# Fitting a nanobody to a cyanovirin-N domain

The starting design is a 114-residue nanobody with no reliable predicted position on its target, a cyanovirin-N domain-containing protein from Eurotiales. All structures and binding effects here come from computation, not measurement.

Target: MSFHTSCQDIHIVHEDGSTMLCCVARDRHGEFHHRKIRLDQHIGNTDGWFIWGGENFTDSASDVRLEMTEHGPKLVANLRTRDGGSRGLQGIMLSDKIANEDGRLRFLGA

Starting nanobody: QVQLVESGGGLVQAEGSLRLSCLVSGDTFRYALLGWYRQAPGKQREFVARIFGSGITHYADSVRGRFTISKDNSKKTLYLQMGSLQPEDTAVYYCRLTYFDTYWGQGTQVTVSS

In silico complex, binder last:
Amino acid sequence: MSFHTSCQDIHIVHEDGSTMLCCVARDRHGEFHHRKIRLDQHIGNTDGWFIWGGENFTDSASDVRLEMTEHGPKLVANLRTRDGGSRGLQGIMLSDKIANEDGRLRFLGA
Amino acid sequence: QVQLVESGGGLVQAEGSLRLSCLVSGDTFRYALLGWYRQAPGKQREFVARIFGSGITHYADSVRGRFTISKDNSKKTLYLQMGSLQPEDTAVYYCRLTYFDTYWGQGTQVTVSS
Repeated sequence: MSFHTSCQDIHIVHEDGSTMLCCVARDRHGEFHHRKIRLDQHIGNTDGWFIWGGENFTDSASDVRLEMTEHGPKLVANLRTRDGGSRGLQGIMLSDKIANEDGRLRFLGA
Repeated sequence: QVQLVESGGGLVQAEGSLRLSCLVSGDTFRYALLGWYRQAPGKQREFVARIFGSGITHYADSVRGRFTISKDNSKKTLYLQMGSLQPEDTAVYYCRLTYFDTYWGQGTQVTVSS
């Protein structure tokens, strides 16, 4: 269910103006597959906060990286506020809405 | 473009050791799933060992405890240290790299004499 326990080599890359979440996912048969999901299709920036169900957070983000926690990978970044400022480093837990379903990454909906 | 070049094969006596190397060109080495496979005459190619980007390793049961897979990211080189070799380890050994696409080397012959 949670992708961080069934996936290896979890990382992000920048591709076409977006942040891609990449990993090696195990399917129900034990086979390993490279998979990626475009986080910018599912995560946005609302006034300096991450939000699921938004989009294009990368356009207003800096210092984008993953922090691995006991509850899975946390996406962290500085996000520009409506007034052009910053709230410092913000985070969003990717395992809350991203799953490994039989060797494929899936967004579970906002 | 990714190219894989194996080396280190040869003829060795039973109970001997060999170290295989696979030099990788291209930019995908760090996060690639890297592995060794082998094919004996008349048999299908079989999994030997793999190493994930994180360094976690998996081995086929037939080689566990005798073979060690490792890598050096700075040299972009994958290794297979083979110990306690037996005649049934005789095969062409292939290195494999997967990062969305899969690439194979041309193989290196390992022959273990009794």

Numbering runs sequentially along each chain, not by an antibody scheme. Substitutions are always in the nanobody and are made on the parent, the best design so far.

## Leucine 33 to glutamate, phenylalanine 100 to tyrosine

Problem: Would these substitutions in binding loops CDR1 and CDR3 help or hurt?

Solution: They are predicted to hurt. Neither design docks convincingly, so contacts cannot explain why.

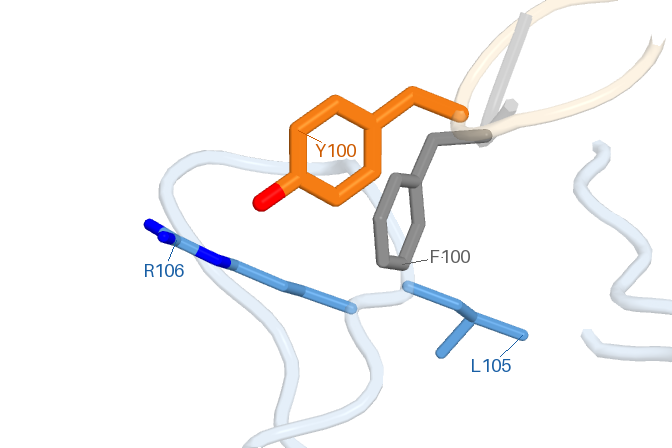
Phenylalanine 100 to tyrosine near target Leu105 and Arg106, old binder overlaid on the new pose, with the old side chain gray, the new orange and target residues blue. The close-ups each come from a single predicted structure, whose polar contacts are dashed; the text goes by what most predictions agree on, which may be fewer bonds.

## Leucine 33 to threonine

Problem: Would this design lose grip on the target?

Solution: No, its predicted grip stays about the same. Thr33's hydroxyl hydrogen-bonds to target His34, but that brings no net gain.

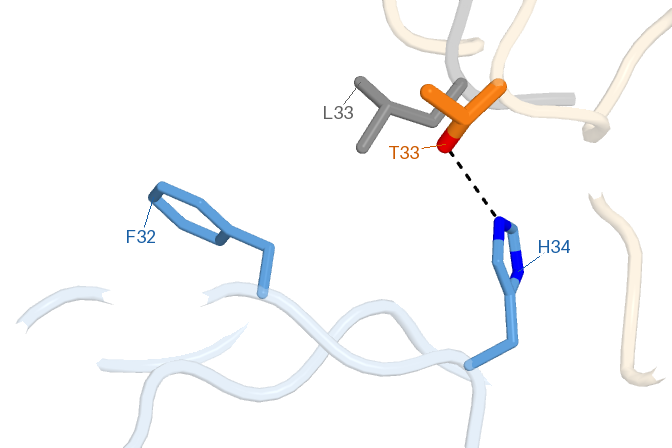
Leucine 33 to threonine, with target Phe32 and His34.

## Tyrosine 99 to threonine, phenylalanine 100 to threonine

Problem: Would this design bind less well than the parent?

Solution: Yes, it is expected to. CDR3 loses two aromatic rings, but without a trustworthy pose the cause is unclear.

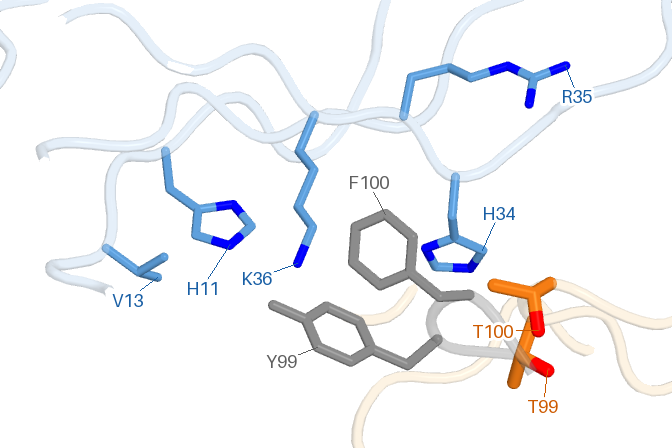
Threonines replacing Tyr99 and Phe100, near target His34, Arg35 and Lys36.

## Histidine 58 to glutamate

Problem: Would this CDR2 substitution help or hurt?

Solution: Neither, really, in the prediction. Glu58 only grazes target Phe32.

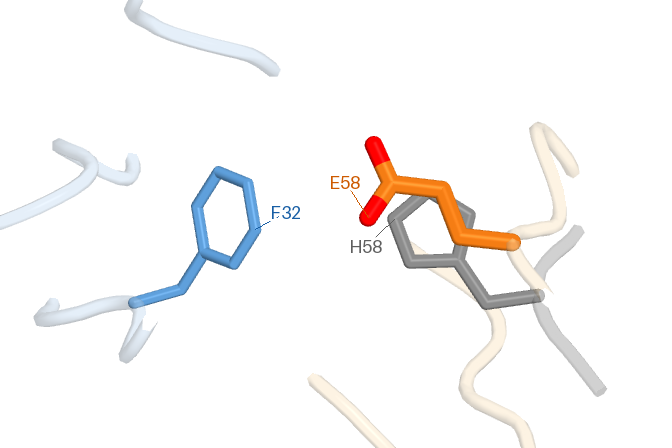
Histidine 58 to glutamate, with target Phe32.

## Tyrosine 31 to serine

Problem: Would this CDR1 substitution loosen the grip?

Solution: No, the modelled grip tightens, and this becomes the parent. The nanobody now has a credible pose, with Ser31 brushing target His34. So light a contact explains little; perhaps the tyrosine ring was in the way.

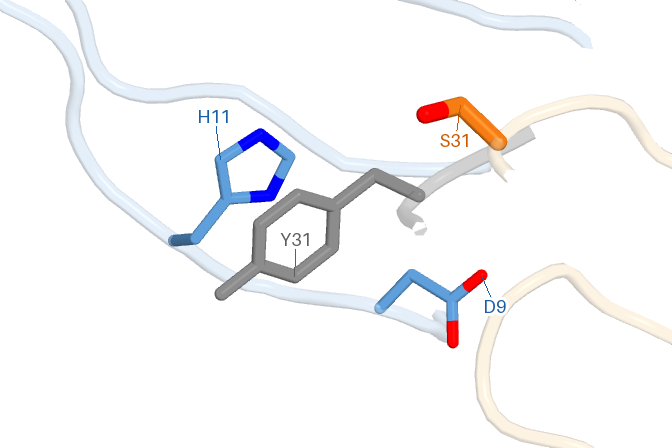
Tyrosine 31 to serine, with target Asp9 and His11.

## Threonine 98 to glutamate, tyrosine 99 to isoleucine

Problem: Would this CDR3 design bind less well?

Solution: No, it is predicted to bind better, and both substitutions carry forward. Thr98 only skimmed target Phe32 and His34. The longer Glu98 lies against target His33 and hydrogen-bonds with His34 through both backbone and side chain.

Ile99 rests on His34 as tyrosine did, and Ser31 gains a backbone hydrogen bond to it. The new bonds plausibly help, though neither substitution is isolated here.

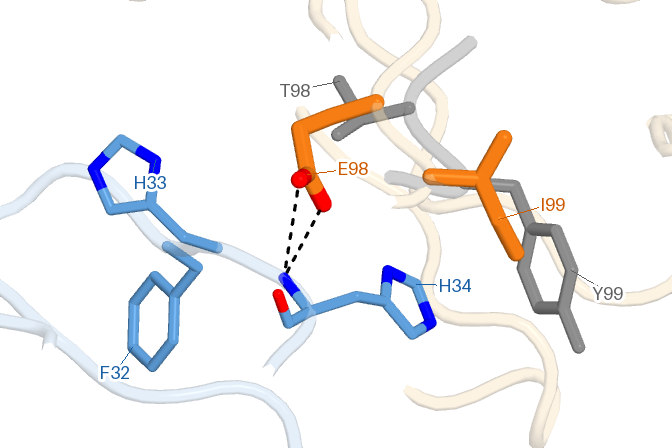
Threonine 98 to glutamate and tyrosine 99 to isoleucine, with target Phe32, His33 and His34.

## Phenylalanine 100 to aspartate

Problem: Would this substitution help or hurt?

Solution: It hurts predicted binding. Phe100 lay across target His34, Arg35 and Lys36. With aspartate the nanobody shifts pose, and Asp100 forms a salt bridge with target Arg106. The original patch, although basic, seems to favor a broad ring over a short acid.

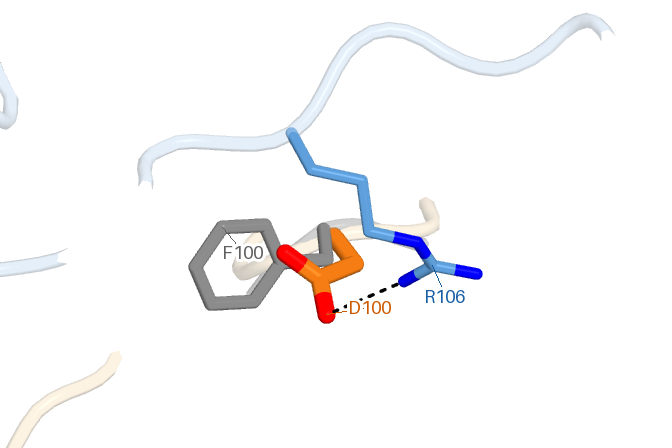
Phenylalanine 100 to aspartate near target Arg106, old binder overlaid on the new pose.

## Histidine 58 to glutamate, isoleucine 99 to tyrosine

Problem: Would this design lose grip?

Solution: Yes, its computed grip loosens greatly. His58 sat against target Phe32, which Glu58 hardly reaches. Tyr99 still meets target His34, but Ser31 and Glu98 each lose a hydrogen bond to that residue. Glu58 seemed harmless earlier, but that parent had no settled interface to disturb.

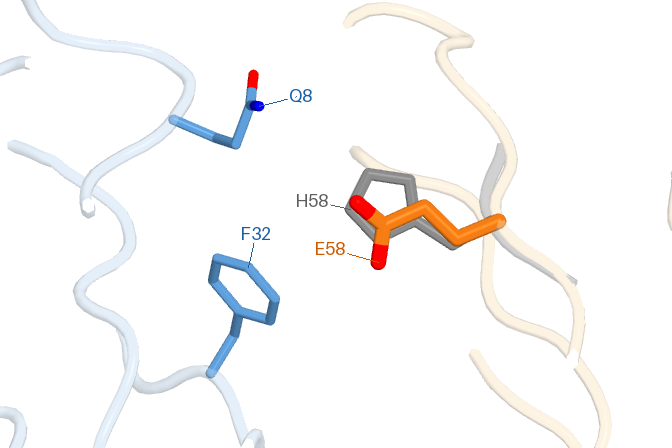
Histidine 58 to glutamate, with target Gln8 and Phe32.

## Serine 31 to arginine

Problem: Would this design bind less well?

Solution: No, about as well in the model, and serine stays. The hydrogen bond to target His34 survives because it uses the nanobody's backbone, which arginine supplies equally well.

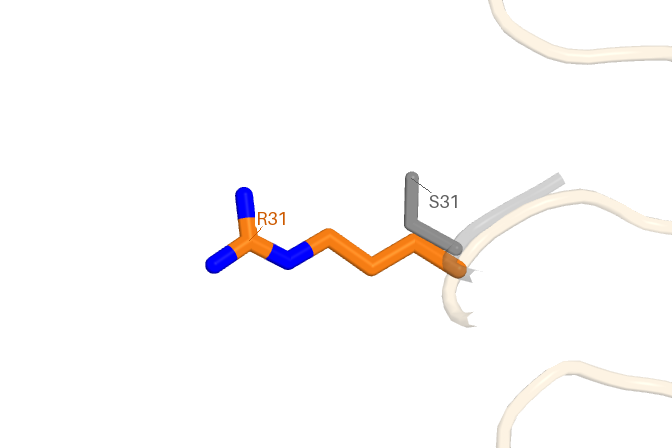
Serine 31 to arginine, with no target residue close enough to draw.

## Histidine 58 to asparagine, isoleucine 99 to tyrosine

Problem: Would this pair help or hurt?

Solution: It is expected to hurt. Asn58 gives up most of the contact with target Phe32, while Tyr99 stays on target His34. The setback is smaller than with Glu58 and the same tyrosine, suggesting that negative charge is especially unwelcome at 58.

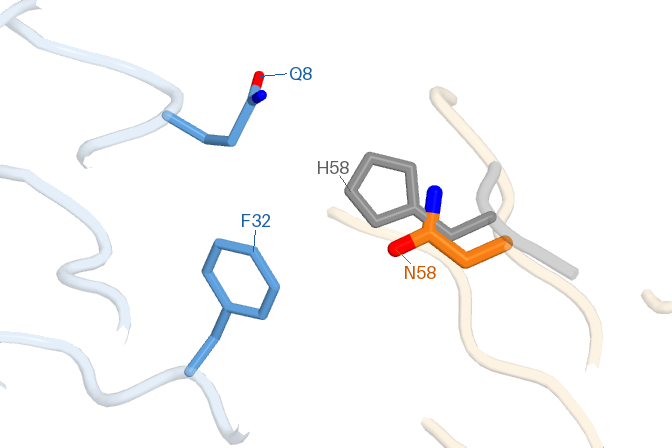
Histidine 58 to asparagine, with target Gln8 and Phe32.

## Serine 54 to threonine, phenylalanine 100 to asparagine

Problem: Would this design lose grip?

Solution: Yes, the predicted grip is far looser, and the pose becomes uncertain. Ser54 in CDR2 hydrogen-bonded to target Asp9, and Phe100 covered target His34 to Lys36. Threonine keeps a hydroxyl whereas asparagine drops the ring, but either substitution could be responsible.

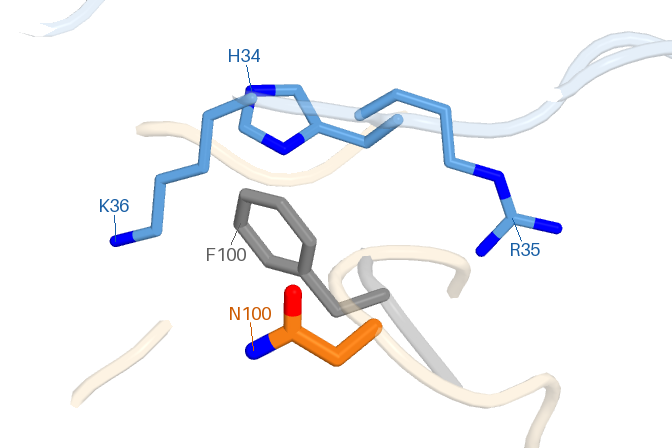
Phenylalanine 100 to asparagine, with target His34, Arg35 and Lys36.

## Arginine 50 to tyrosine

Problem: Would this CDR2 design bind less well?

Solution: Yes, far less well by prediction, with no dependable pose. Arg50 formed a salt bridge with target Glu31, hydrogen-bonded to the backbone of target Gly30 and leaned on target Phe32. Neutral tyrosine cannot form that bridge, which probably matters.

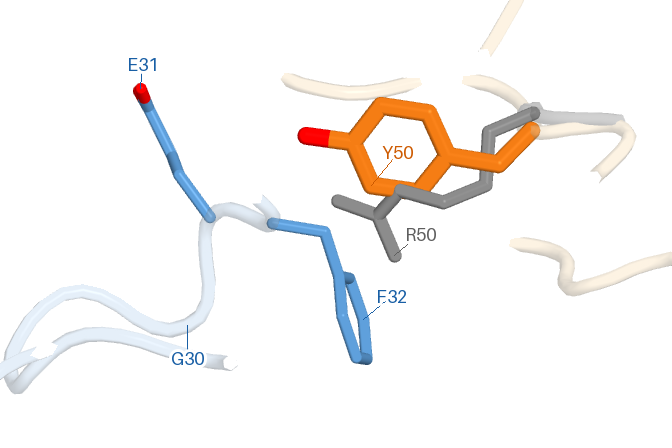
Arginine 50 to tyrosine, with target Gly30, Glu31 and Phe32.

## Glutamate 98 to serine

Problem: Would this substitution help or hurt?

Solution: It hurts modelled binding badly, and the docking is no longer credible. Serine is probably too short to reproduce glutamate's contact with target His33 and side-chain bonding to target His34.

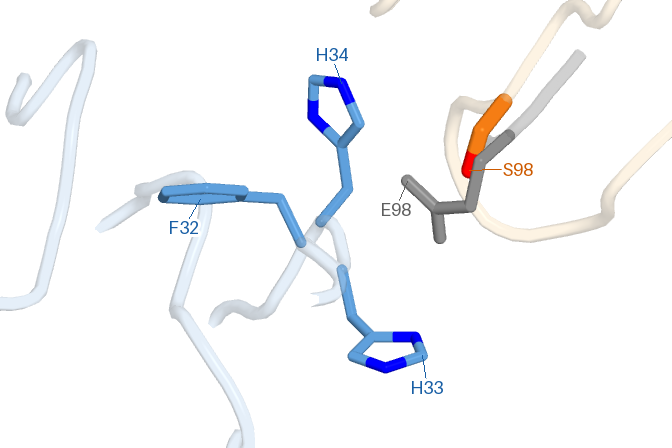
Glutamate 98 to serine, with target Phe32, His33 and His34.

## Phenylalanine 52 to histidine

Problem: Would this CDR2 substitution loosen the grip?

Solution: Yes, the predicted loss is large. Phe52 nestled against target Gln8, Val24 and Phe32, whereas His52 meets target Asp40 and Glu55 in a different pose. A smaller, polar ring apparently suits the largely hydrophobic original site poorly.

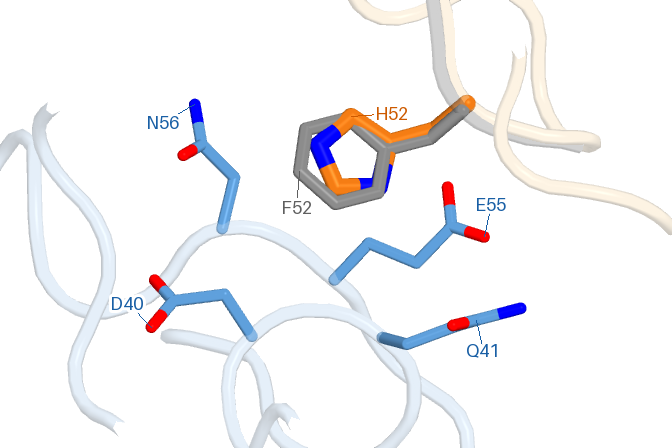
Phenylalanine 52 to histidine near target Asp40 and Glu55, old binder overlaid on the new pose.

## Histidine 58 to methionine

Problem: Would this design bind less well?

Solution: No, it is computed to bind better and becomes the parent. Met58 keeps the contact with target Phe32 and also reaches target Gln8. A flexible, nonpolar chain likely fits this surface better than histidine, glutamate or asparagine.

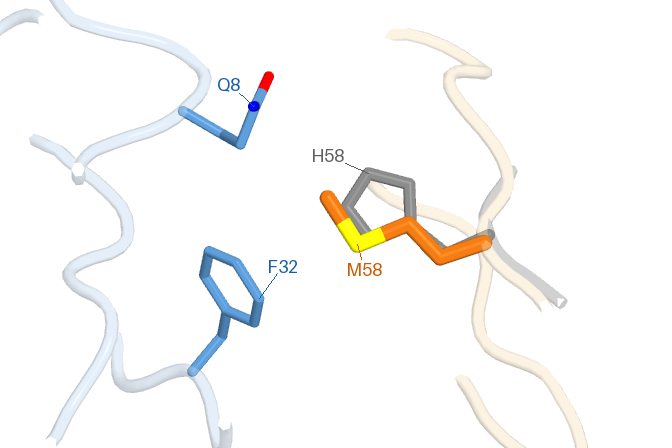
Histidine 58 to methionine, with target Gln8 and Phe32.

## Isoleucine 99 to tyrosine, phenylalanine 100 to tyrosine

Problem: Would this pair help or hurt?

Solution: It is predicted to help, and both tyrosines carry forward. Residue 99 still touches target His34, and residue 100 still spans target His34 to Lys36, so the contacts do not explain the gain. Both tyrosines appeared in earlier losing pairs, a reminder that a pair's result need not describe each member.

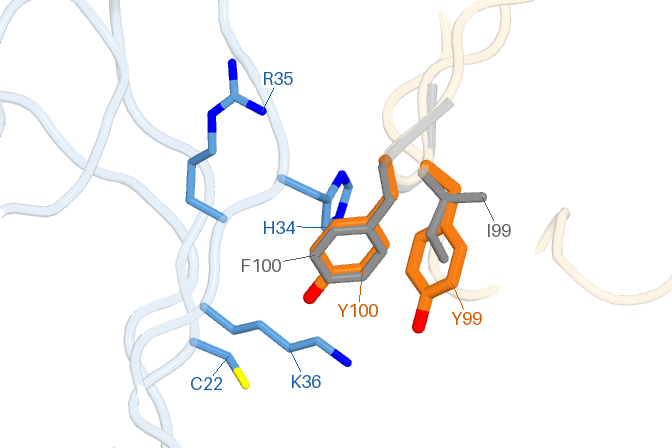
Tyrosines replacing Ile99 and Phe100, with target Cys22, His34, Arg35 and Lys36.

## Phenylalanine 52 to arginine, tyrosine 100 to threonine

Problem: Would this design lose grip?

Solution: Yes, its expected grip loosens sharply, leaving no reliable pose. One lost ring lay on target Gln8, Val24 and Phe32, the other on target His34 to Lys36. Both losses may contribute.

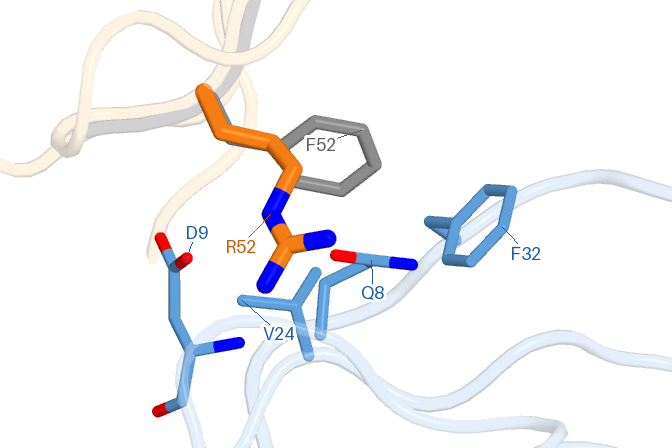
Phenylalanine 52 to arginine near target Gln8, Val24 and Phe32, the variant overlaid on the parent's pose.

## Glutamate 98 to serine, tyrosine 100 to phenylalanine

Problem: Would this design bind less well?

Solution: Yes, far less well in the prediction. Phe100 keeps tyrosine's contacts, but Ser98 leaves target His33 and retains only its backbone hydrogen bond to target His34. Since Ser98 alone was very costly earlier, it is the likelier cause.

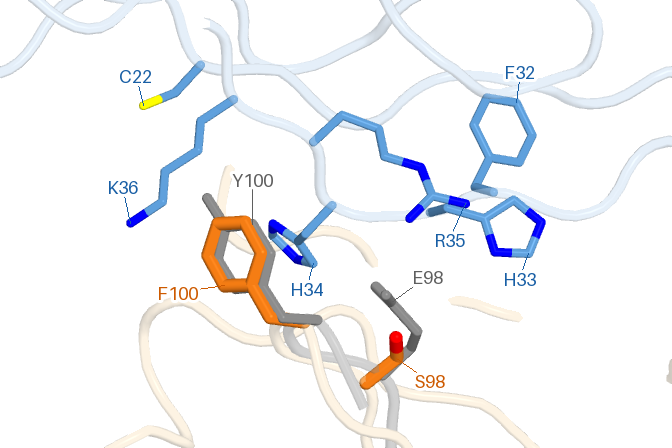
Glutamate 98 to serine and tyrosine 100 to phenylalanine, with target Phe32 through Lys36.

## What this target wants

The best design carries Ser31, Met58, Glu98 and Tyr100, with Tyr99 restored. It is predicted to bind far better than the start, through a confidently modelled interface.

Final nanobody: QVQLVESGGGLVQAEGSLRLSCLVSGDTFRSALLGWYRQAPGKQREFVARIFGSGITMYADSVRGRFTISKDNSKKTLYLQMGSLQPEDTAVYYCRLEYYDTYWGQGTQVTVSS

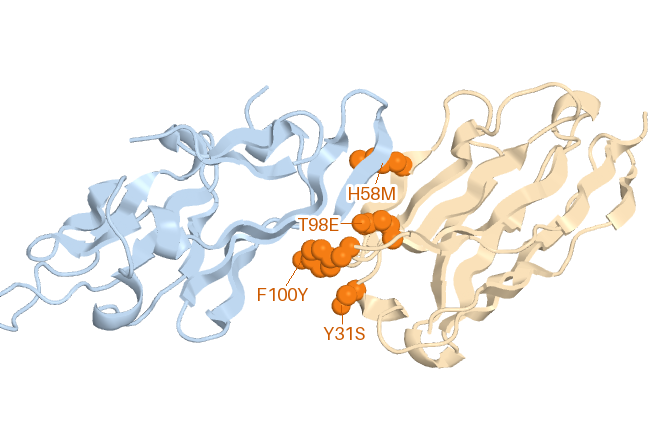
The final complex, target pale blue and nanobody pale orange, with side chains that differ from the start as orange spheres.

The predictions favor a binder that follows the target strand from Gly30 to Lys36. Target Glu31 takes positive partners, Arg50 and Arg96, plus a hydrogen bond from framework Tyr37. Target Phe32 takes nonpolar contacts from Leu33, Phe52 and Met58, while target Asp9 takes hydrogen bonds from Gly53's backbone and Ser54.

Target His34 is the hub, engaged by Glu98, the backbone of residue 31, and Tyr99. Position 31 accepts serine or arginine, 99 accommodates isoleucine or tyrosine, and 100 favors an aromatic ring across target His34 to Lys36.

The predictions argue against removing the charge at 50, shortening the glutamate at 98, or placing polar replacements at 52. Glutamate or asparagine at 58 and small polar residues at 100 also look unfavorable, though most were tried only alongside other substitutions.